# Fitting a minibinder to a lysophospholipid acyltransferase family protein

The most distinctive residue at this site is a tryptophan on a greasy target helix, flanked by a tyrosine, a histidine and several leucines. The target is a lysophospholipid acyltransferase family protein from Lentisphaerota, possibly just one domain of it, and the binder was a 90-residue minibinder. All structures and outcomes here came from a prediction model, so real binding may differ.

Target sequence: MPKRRRKIFTLKNKRRLPAWLAYPLSWLGHLLFLSYRLKLEPEAEAALANAEQAPIFACWHNRIIFGAAALPSRQRRRLALLISRSRDGEYIATLARLFKFQVVRGSSSRGGAPALLALKRALDEDVSPLIAVDGPRGPRYSVHSGAASLARLSSRPIVPLCFSFSRYIELKSWDAMRIPLPFARIRVSAAAALYVDKDCPPDHVQAALAQELNRLCN

Starting binder: MSDEEEYKEALEELKEFAKELAEENGNSEEIESYFEQLIEILEKAMEDGDGFSAENLAKYAELLYKLGKFMTPEQYERFFEILFALKLLR

The two are predicted to dock like this:
């Protein structure tokens, strides 16, 4: 039992942070997450709790990390994240597993069929993919086809999710990543499920999803 | 094993750590009192579902500082791992 917990901050290779830096940063992160005030709106709570037919969750890239990490563990355990097979992706996957997310390794941009099939298998086991629809390379707020393709393949609906931060700093990055300030309220909202039949043109689904995400978040 | 069972085991590990630390410091009632306060704050936050208030977070941080003074570097690392695991199982 204790052995698994002892590896929370140890990476596989020799690129660990120095102890004098790692300990203060770890404590800061710990205290920061203790300070956040999560509020699940009724629609989001219902969608996240749906054990009988897990949906596909779609959100913007700039809110997903801190938003998803702030969810209770019972919900994180039922979410699947798609993480690249790169070296940097390996570190991110290790961290995601420590946070009790399900992890699917794969590339969304090239040779995406194996990743799509793996996400469908997660849905078959009632684990919901949480997809940043404008990632991994943007452009910001531009919905890619991955969520629509998965919905068509799996016959599962897409539920747009928004993680809203009452106070945050915004990074200078392609996605304008948001980091909630200490004591920020993190509100989780959802729009109505989007159903995709097999004959629906992909661009119609992407446009509808963009409209809902912009209404929820922007 | 369920999250609740894992949480209870991690909490028992924290209690064992507390007992060992107090024994190493002359069966210190001060150390045991600090751990009791720490555990109370952790369990209150779990029951409420809200994040820590600024007051509770400040008290928690103060207890961490006070307890850290009694620890070797190895004990301090173990202490942090237990606390972080408790947070992740919430």
């Amino acid at each position: 039992m204790p052995k698994r917990r002892r590896k929370i901050f140890t990476l596989k290779n020799k690129r660990r942070l120095p102890a004098w830096l790692a300990y203060p940063l770890s404590w800061l992160g710990h205290l920061l997450f203790l300070s956040y005030r999560l509020k699940l709106e009724p629609e989001a709570e219902a969608a996240l709790a749906n054990a009988e037919q897990a949906p596909i969750f779609a959100c913007w890239h700039n809110r997903i990390i801190f938003g998803a990490a702030a969810l209770p563990s019972r919900q994180r355990r039922r979410l699947a994240l798609l993480i690249s097979r790169s070296r940097d992706g390996e570190y991110i996957a290790t961290l995601a597993r420590l946070f009790k997310f399900q992890v699917v390794r794969g590339s969304s941009s090239r040779g995406g069929a194996p990743a799509l099939l793996a996400l469908k298998r997660a849905l078959d086991e009632d684990v919901s993919p949480l997809i940043a629809v404008d990632g991994p390379r943007g452009p910001r707020y531009s919905v890619h086809s991955g969520a629509a393709s998965l919905a068509r393949l799996s016959s599962r609906p897409i539920v747009p999710l928004c993680f809203s931060f009452s106070r945050y700093i915004e990074l200078k990055s392609w996605d304008a990543m948001r980091i909630p300030l200490p004591f920020a309220r993190i509100r989780v909202s959802a729009a109505a499920a989007l159903y995709v039949d097999k004959d629906c043109p992909p661009d119609h689904v992407q446009a509808a999803l963009a409209q809902e995400l912009n209404r929820l978040c922007n | 094993m369920s999250d609740e069972e894992e949480y209870k085991e991690a909490l028992e590990e924290l209690k064992e750590f507390a007992k060992e630390l107090a024994e190493e410091n002359g069966n210190s009632e001060e150390i045991e009192s600090y751990f009791e306060q720490l555990i109370e704050i952790l369990e209150k936050a779990m029951e409420d579902g809200d994040g820590f208030s600024a007051e509770n977070l400040a008290k928690y941080a103060e207890l961490l500082y006070k307890l850290g003074k009694f620890m070797t570097p190895e004990q301090y690392e173990r202490f942090f791992e237990i606390l972080f695991a408790l947070k992740l199982l919430r």

In the starting model, binder helices 3 and 4 lay against the target helix carrying that tryptophan, W27, along with Y23, H30, L31 and L34. Acidic residues on binder helix 1 paired with target R77. Each step mutated the parent, meaning the best design up to that point, and was compared with it.

## Step 1: E77S

E77S left predicted affinity about where it was. The glutamate, on binder helix 4, had hydrogen-bonded to target Y23 and rested against it, whereas the shorter serine only grazed that residue. This suggests the hydrogen bond was worth little, as is common where water can satisfy both partners. The starting design remained the parent.

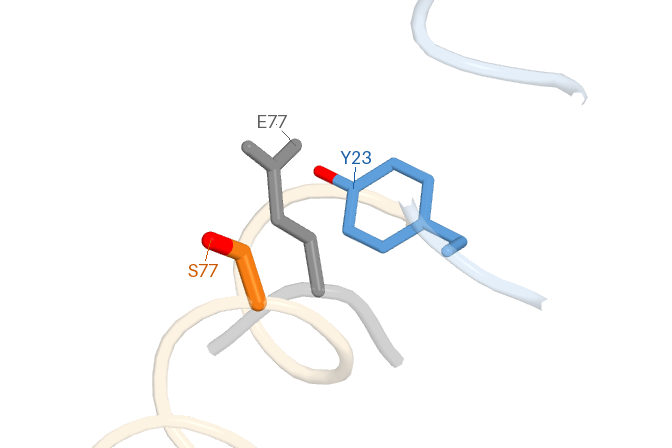
E77S beside target Y23, with the old side chain in gray, the new one in orange and target residues in blue. Throughout, dashed lines are the polar contacts of just the one model drawn; the discussion ignores those that don't recur across predictions.

## Step 2: E13R+F84Y

The calculation disfavored E13R+F84Y, and the pair was dropped. The model could not place this binder reliably, so there were no new contacts to read. In the parent, E13 on helix 1 had no consistent contact with the target, while F84 on helix 4 sat against target I8, F9 and H30. A hydroxyl may have been awkward in that largely nonpolar spot, but the charge reversal at binder position 13 could also have been responsible.

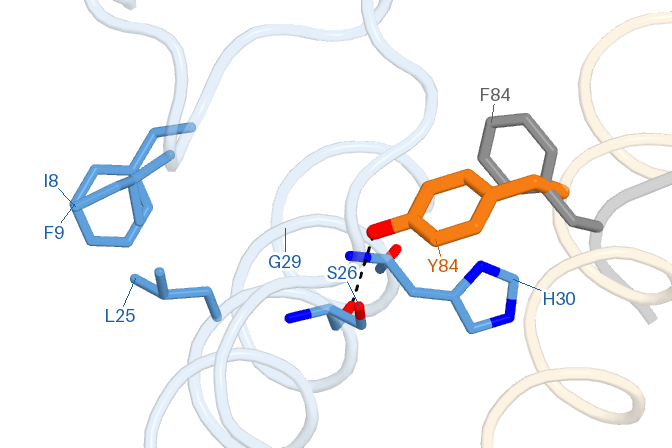
F84Y among target I8, F9, S26, G29 and H30.

## Step 3: Y60H

Predicted affinity decreased with Y60H, which was not kept. The tyrosine on binder helix 3 had done two jobs, hydrogen-bonding to target H30 and covering L31 and L34. The histidine variant yielded no trustworthy complex. Histidine is shorter and more polar, so it probably could not reproduce both the reach of the hydroxyl and the nonpolar cover of the ring.

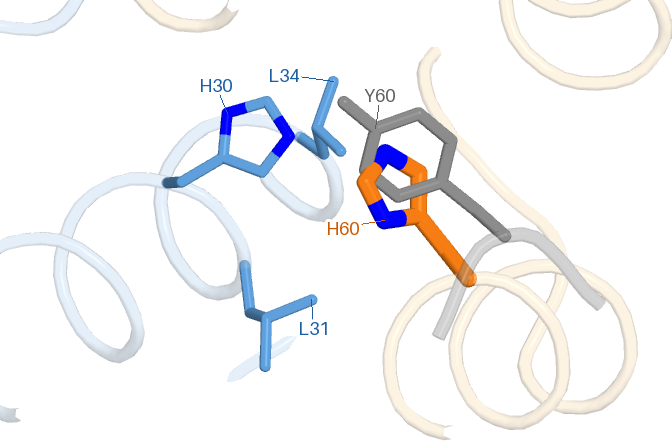
Y60H near target H30, L31 and L34.

## Step 4: F52V+E81D

F52V+E81D made no real difference to the calculation, so the parent stayed. At binder loop position 52, valine kept both the main-chain hydrogen bond and the packing that phenylalanine had made with target L34. On helix 4, aspartate lost the glutamate's contact with target R6, and binder F84 also came away from target I8. Apparently, position 52 did not need an aromatic ring.

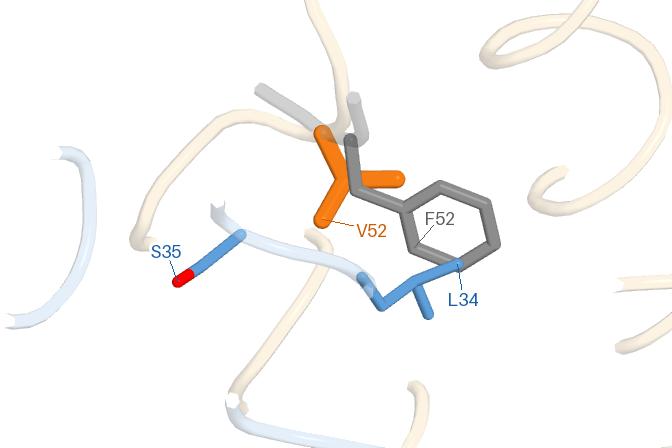
F52V next to target L34 and S35.

## Step 5: F52Y+Y76I

F52Y+Y76I was disfavored by the calculation and set aside. No dependable binding mode emerged. In the parent, binder F52 had lain against target L34, and Y76 on helix 4 had both packed against and hydrogen-bonded to target W27. Isoleucine cannot make that side-chain bond, and tyrosine brought a polar group near a leucine. Either could have hurt, and this step did not separate them.

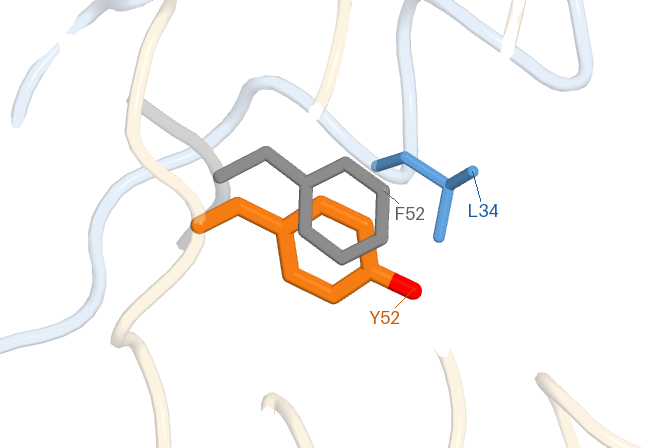
F52Y beside target L34.

## Step 6: M1D+F52L

With M1D+F52L, predicted affinity increased, and this design became the parent. Binder M1 had touched the target's own first methionine, while the aspartate had no lasting contact. L52 preserved the backbone hydrogen bond and packing with target L34. Elsewhere, binder F80 lost contact with target H30. The contacts do not explain the gain, and neither mutation can take the credit alone.

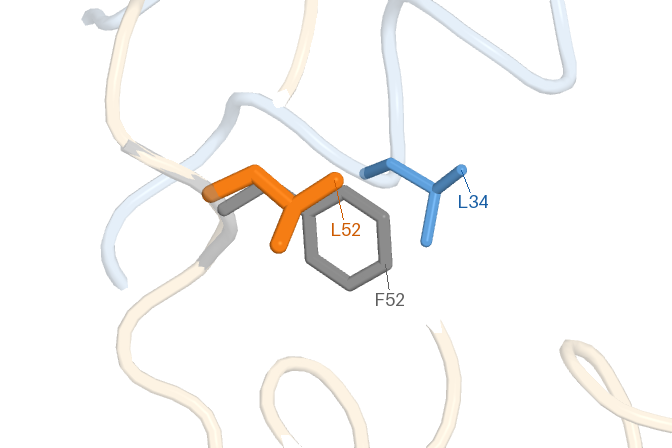
F52L against target L34.

## Step 7: F84W

The calculation favored F84W, which was carried forward. In this parent, the phenylalanine on helix 4 packed only against target F9. Tryptophan kept that contact, extended to target G29, H30 and F99, and hydrogen-bonded to S26. Glycine has no side chain, so G29 likely left room for the larger ring, while the indole NH offered a donor that phenylalanine lacks.

Binder L88 also reached target F9. The gain came despite losing binder E6's salt bridge to target K100 and binder E77's packing against Y23.

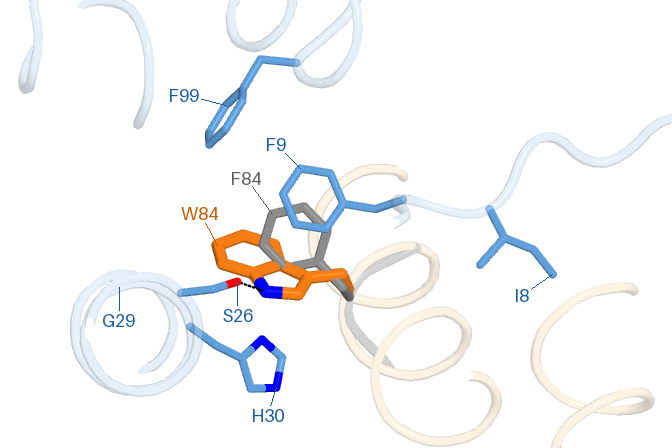
F84W surrounded by target I8, F9, S26, G29, H30 and F99.

## Step 8: F80M

F80M increased predicted affinity and joined the parent. One turn back along helix 4, phenylalanine had rested on target S26 and W27, whereas methionine lay against H30. Binder W84 gained a hydrogen bond to the backbone of target S26, and E77 regained target Y23, although Y76 lost its hydrogen bond to target W27. A flexible nonpolar chain may have fitted beside the bulky W84 more easily than another rigid ring did.

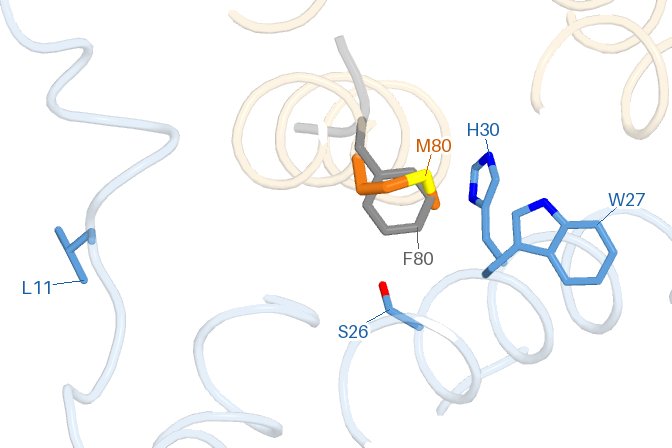
F80M near target L11, S26, W27 and H30.

## Step 9: L57F

Predicted affinity fell with L57F, so the parent kept its leucine. That residue, on helix 3, had packed against target L31 and F183. Phenylalanine held both and added S35, but binder A54 lost contact with target F183. In this background, the larger ring may have nudged its neighbor away, so touching more of the target did not amount to a better fit.

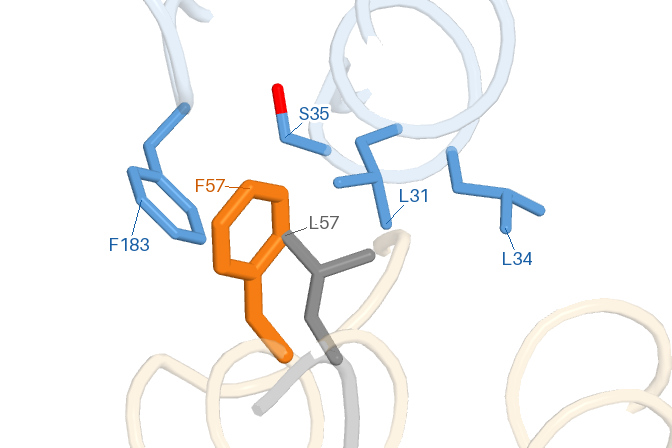
L57F with target L31, L34, S35 and F183.

## Step 10: L64T+K87L

L64T+K87L was favored by the calculation, and both mutations were kept. On helix 3, L64 had packed against target W27, and threonine replaced that contact with a hydrogen bond. On helix 4, K87 had lain across target F33 and L34, while leucine settled against H30 and L34. Binder W84 gave up its bond to the S26 backbone and its contact with target F99.

Both changes made chemical sense: a small neutral hydroxyl can pair with an indole NH, and leucine covers a greasy patch without bringing a charge. Their separate contributions remained unknown.

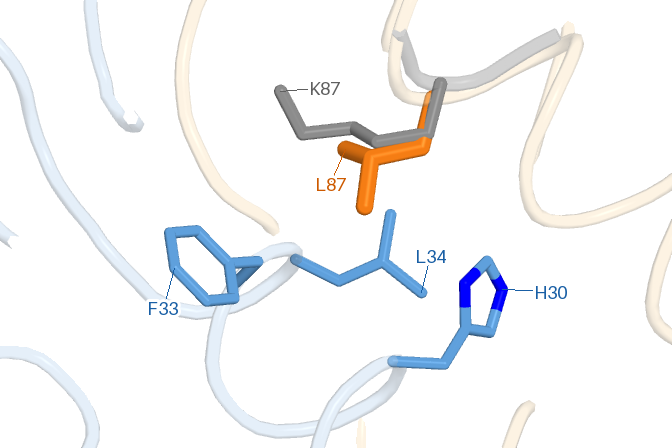
K87L facing target H30, F33 and L34.

## Step 11: P73L+Y76L

Predicted affinity was essentially unchanged by P73L+Y76L, and neither was adopted. Near the start of binder helix 4, P73 had only brushed target Y23, and leucine brushed A19 as well without making firm contact. L76 packed against target Y23 as the tyrosine had. In this parent, a plain nonpolar side chain seemed sufficient at position 76.

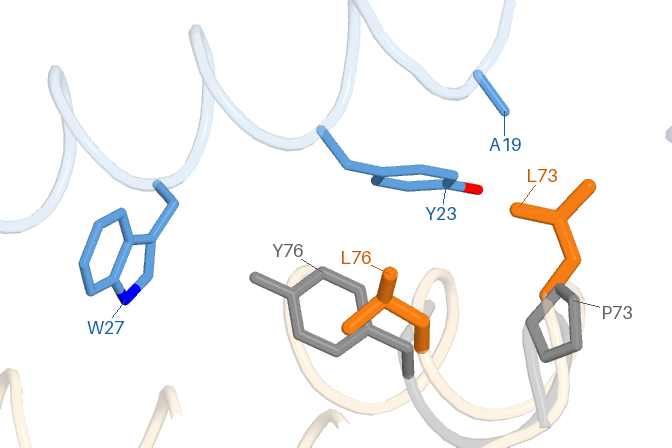
Y76L and P73L near target A19, Y23 and W27.

## Step 12: A54P

The calculation was indifferent to A54P, and alanine stayed. Both residues packed against target F183 from the beginning of helix 3, a part of a helix where proline is often tolerated. Binder E77 picked up a hydrogen bond to target T10, while binder G51 lost a backbone bond to target R37. These shifts may have canceled out.

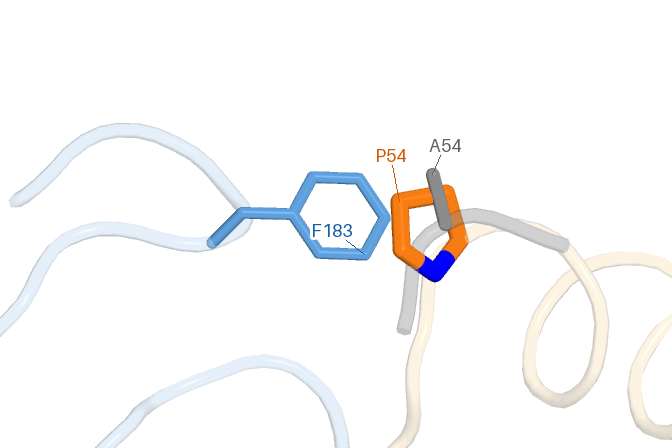
A54P beside target F183.

## Step 13: L57M+Y60N+E77K+L83N

L57M+Y60N+E77K+L83N decreased predicted affinity sharply and was discarded. In the parent, binder L57 had covered target L31, L34 and F183, Y60 had engaged H30, L31 and L34, and L83 had packed against H30. Binder E77 had only skimmed target Y23.

The variant docked differently. M57 now met target G146, S149 and L153, N60 rested on L153, N83 scarcely reached it, and K77 had no stable partner. Replacing Y60 and L83 with small polar residues plausibly undermined the original site, consistent with step 3, though no single mutation can be blamed.

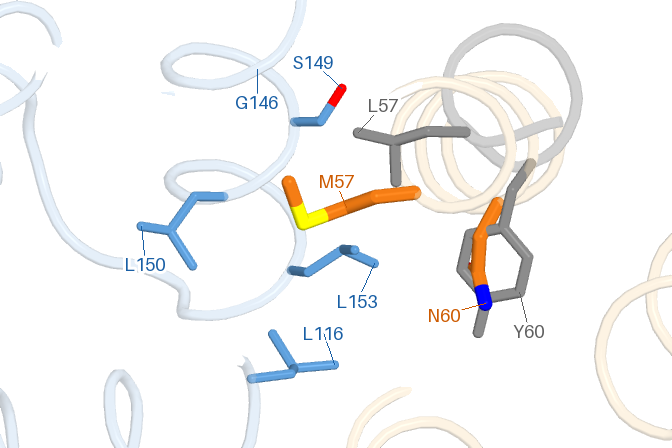
L57M and Y60N, with the old binder overlaid on the new pose, near target L116, G146, S149, L150 and L153.

## Step 14: L57F+P73Y+M80L+L88A

The calculation favored L57F+P73Y+M80L+L88A, making it the new parent. F57 kept the leucine's contacts with target L31, L34 and F183 and added S35. Where binder P73 had hardly reached target Y23, tyrosine packed against A19, W20 and Y23. L80 lay on target Y23 and W27, whereas methionine had lain on W27 and H30. A88 lost the leucine's packing against target F99 but retained the backbone hydrogen bond to R76.

Elsewhere, binder Y65 reached target W27, W84 regained F99, and L89 met K100. Binder G51 and L52 lost their backbone bonds to the target, and A54 again left F183.

L57F alone had been disfavored in step 9. Either the changed surroundings now accommodated it or the other mutations outweighed its cost. The wider aromatic contact at binder position 73 was a plausible contributor, but it was never tested alone.

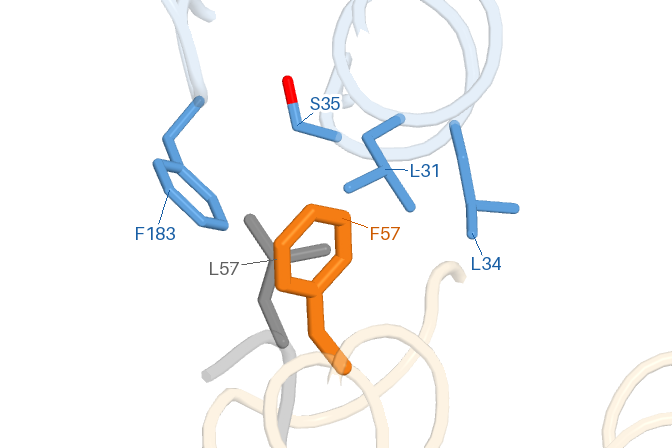
L57F alongside target L31, L34, S35 and F183.

## Step 15: T64D

T64D was strongly disfavored by the calculation and was not retained. Like threonine, aspartate hydrogen-bonded to target W27, and it also packed against the ring. Binder G49 gained a backbone bond to target L38, and E81 gained contacts with F9 and T10. However, binder F57 lost target L34, Y65 lost W27, and Y73 lost W20.

Leucine and threonine had both been accommodated here, so charge was the likely problem. Stripping water from a carboxylate in nonpolar surroundings can cost much more than a hydrogen bond returns.

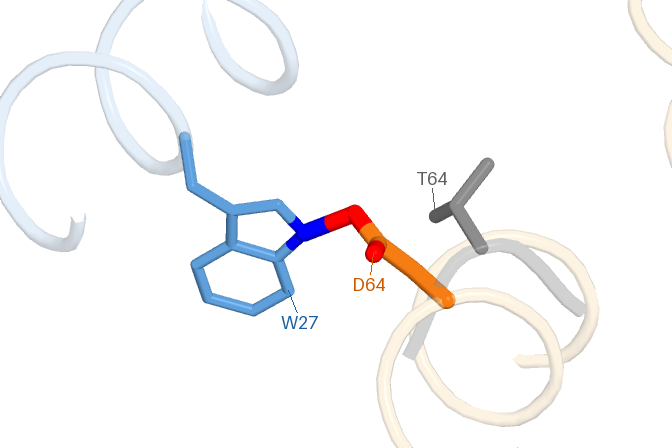
T64D next to target W27.

## Step 16: E6L+E13S+L80G+E81Q

Predicted affinity dropped steeply with E6L+E13S+L80G+E81Q, leaving the parent in place. Binder E6 had formed salt bridges with target R77 and K100, which leucine merely grazed. Position 13 stayed out of contact. G80 barely reached target W27, where leucine had packed against both Y23 and W27, and Q81 lost the glutamate's contact with target I8.

Binder G51 and L52 gained backbone bonds to target Y36 and L34, respectively. Meanwhile, T64 traded its hydrogen bond to W27 for packing, Y65 left W27, and F57 left L34. Lost charge pairing and a cavity at a helix-weakening glycine were both plausible causes.

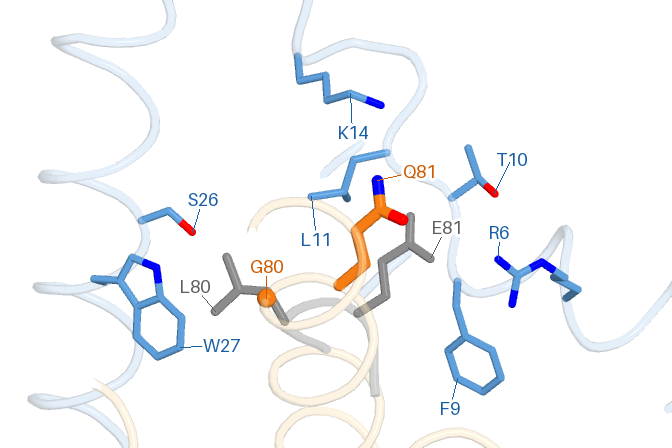
E81Q and L80G near target R6, F9, T10, L11, K14, S26 and W27.

## The best design and what the target wants

The best design came from step 14. Relative to the start, it carried M1D+F52L+L57F+L64T+P73Y+F80L+F84W+K87L+L88A. Its predicted affinity was far higher, and its interface was modelled with confidence.

Final binder: DSDEEEYKEALEELKEFAKELAEENGNSEEIESYFEQLIEILEKAMEDGDGLSAENFAKYAELTYKLGKFMTYEQYERFLEILWALLALR

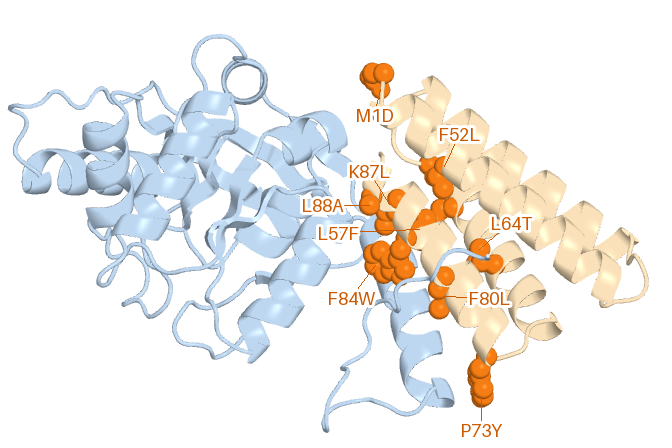
The whole final complex, with the target in pale blue, the binder in pale orange and side chains that differ from the start as orange spheres.

The predictions favored broad nonpolar coverage of the target helix from A19 to L34, with a few neutral hydrogen bonds set into it. The clearest individual preferences were for binder W84, which filled the space by target F9, G29 and H30 while bonding to S26, and binder Y60, which bonded to H30 and covered L31 and L34. At position 80, methionine was favored over phenylalanine beside W84, and leucine served in the best design.

With less certainty, because they arrived in combinations, the predictions favored binder T64 at target W27, Y73 by W20 and Y23, and leucines at 52 and 87 against L34. Binder position 57 suited a hydrophobic residue, though the best size may depend on its neighbors. At the edge, binder D3 and E6 paired with target R77, and E6 also with K100.

The calculation argued against a negative charge at binder position 64 and against histidine at 60. Combinations that put asparagines at 60 and 83, or glycine at 80 while removing the charge at 6, were also strongly disfavored. Overall, the predictions favored keeping the center of the interface well filled and uncharged, with acidic residues at the rim facing the target's basic side chains.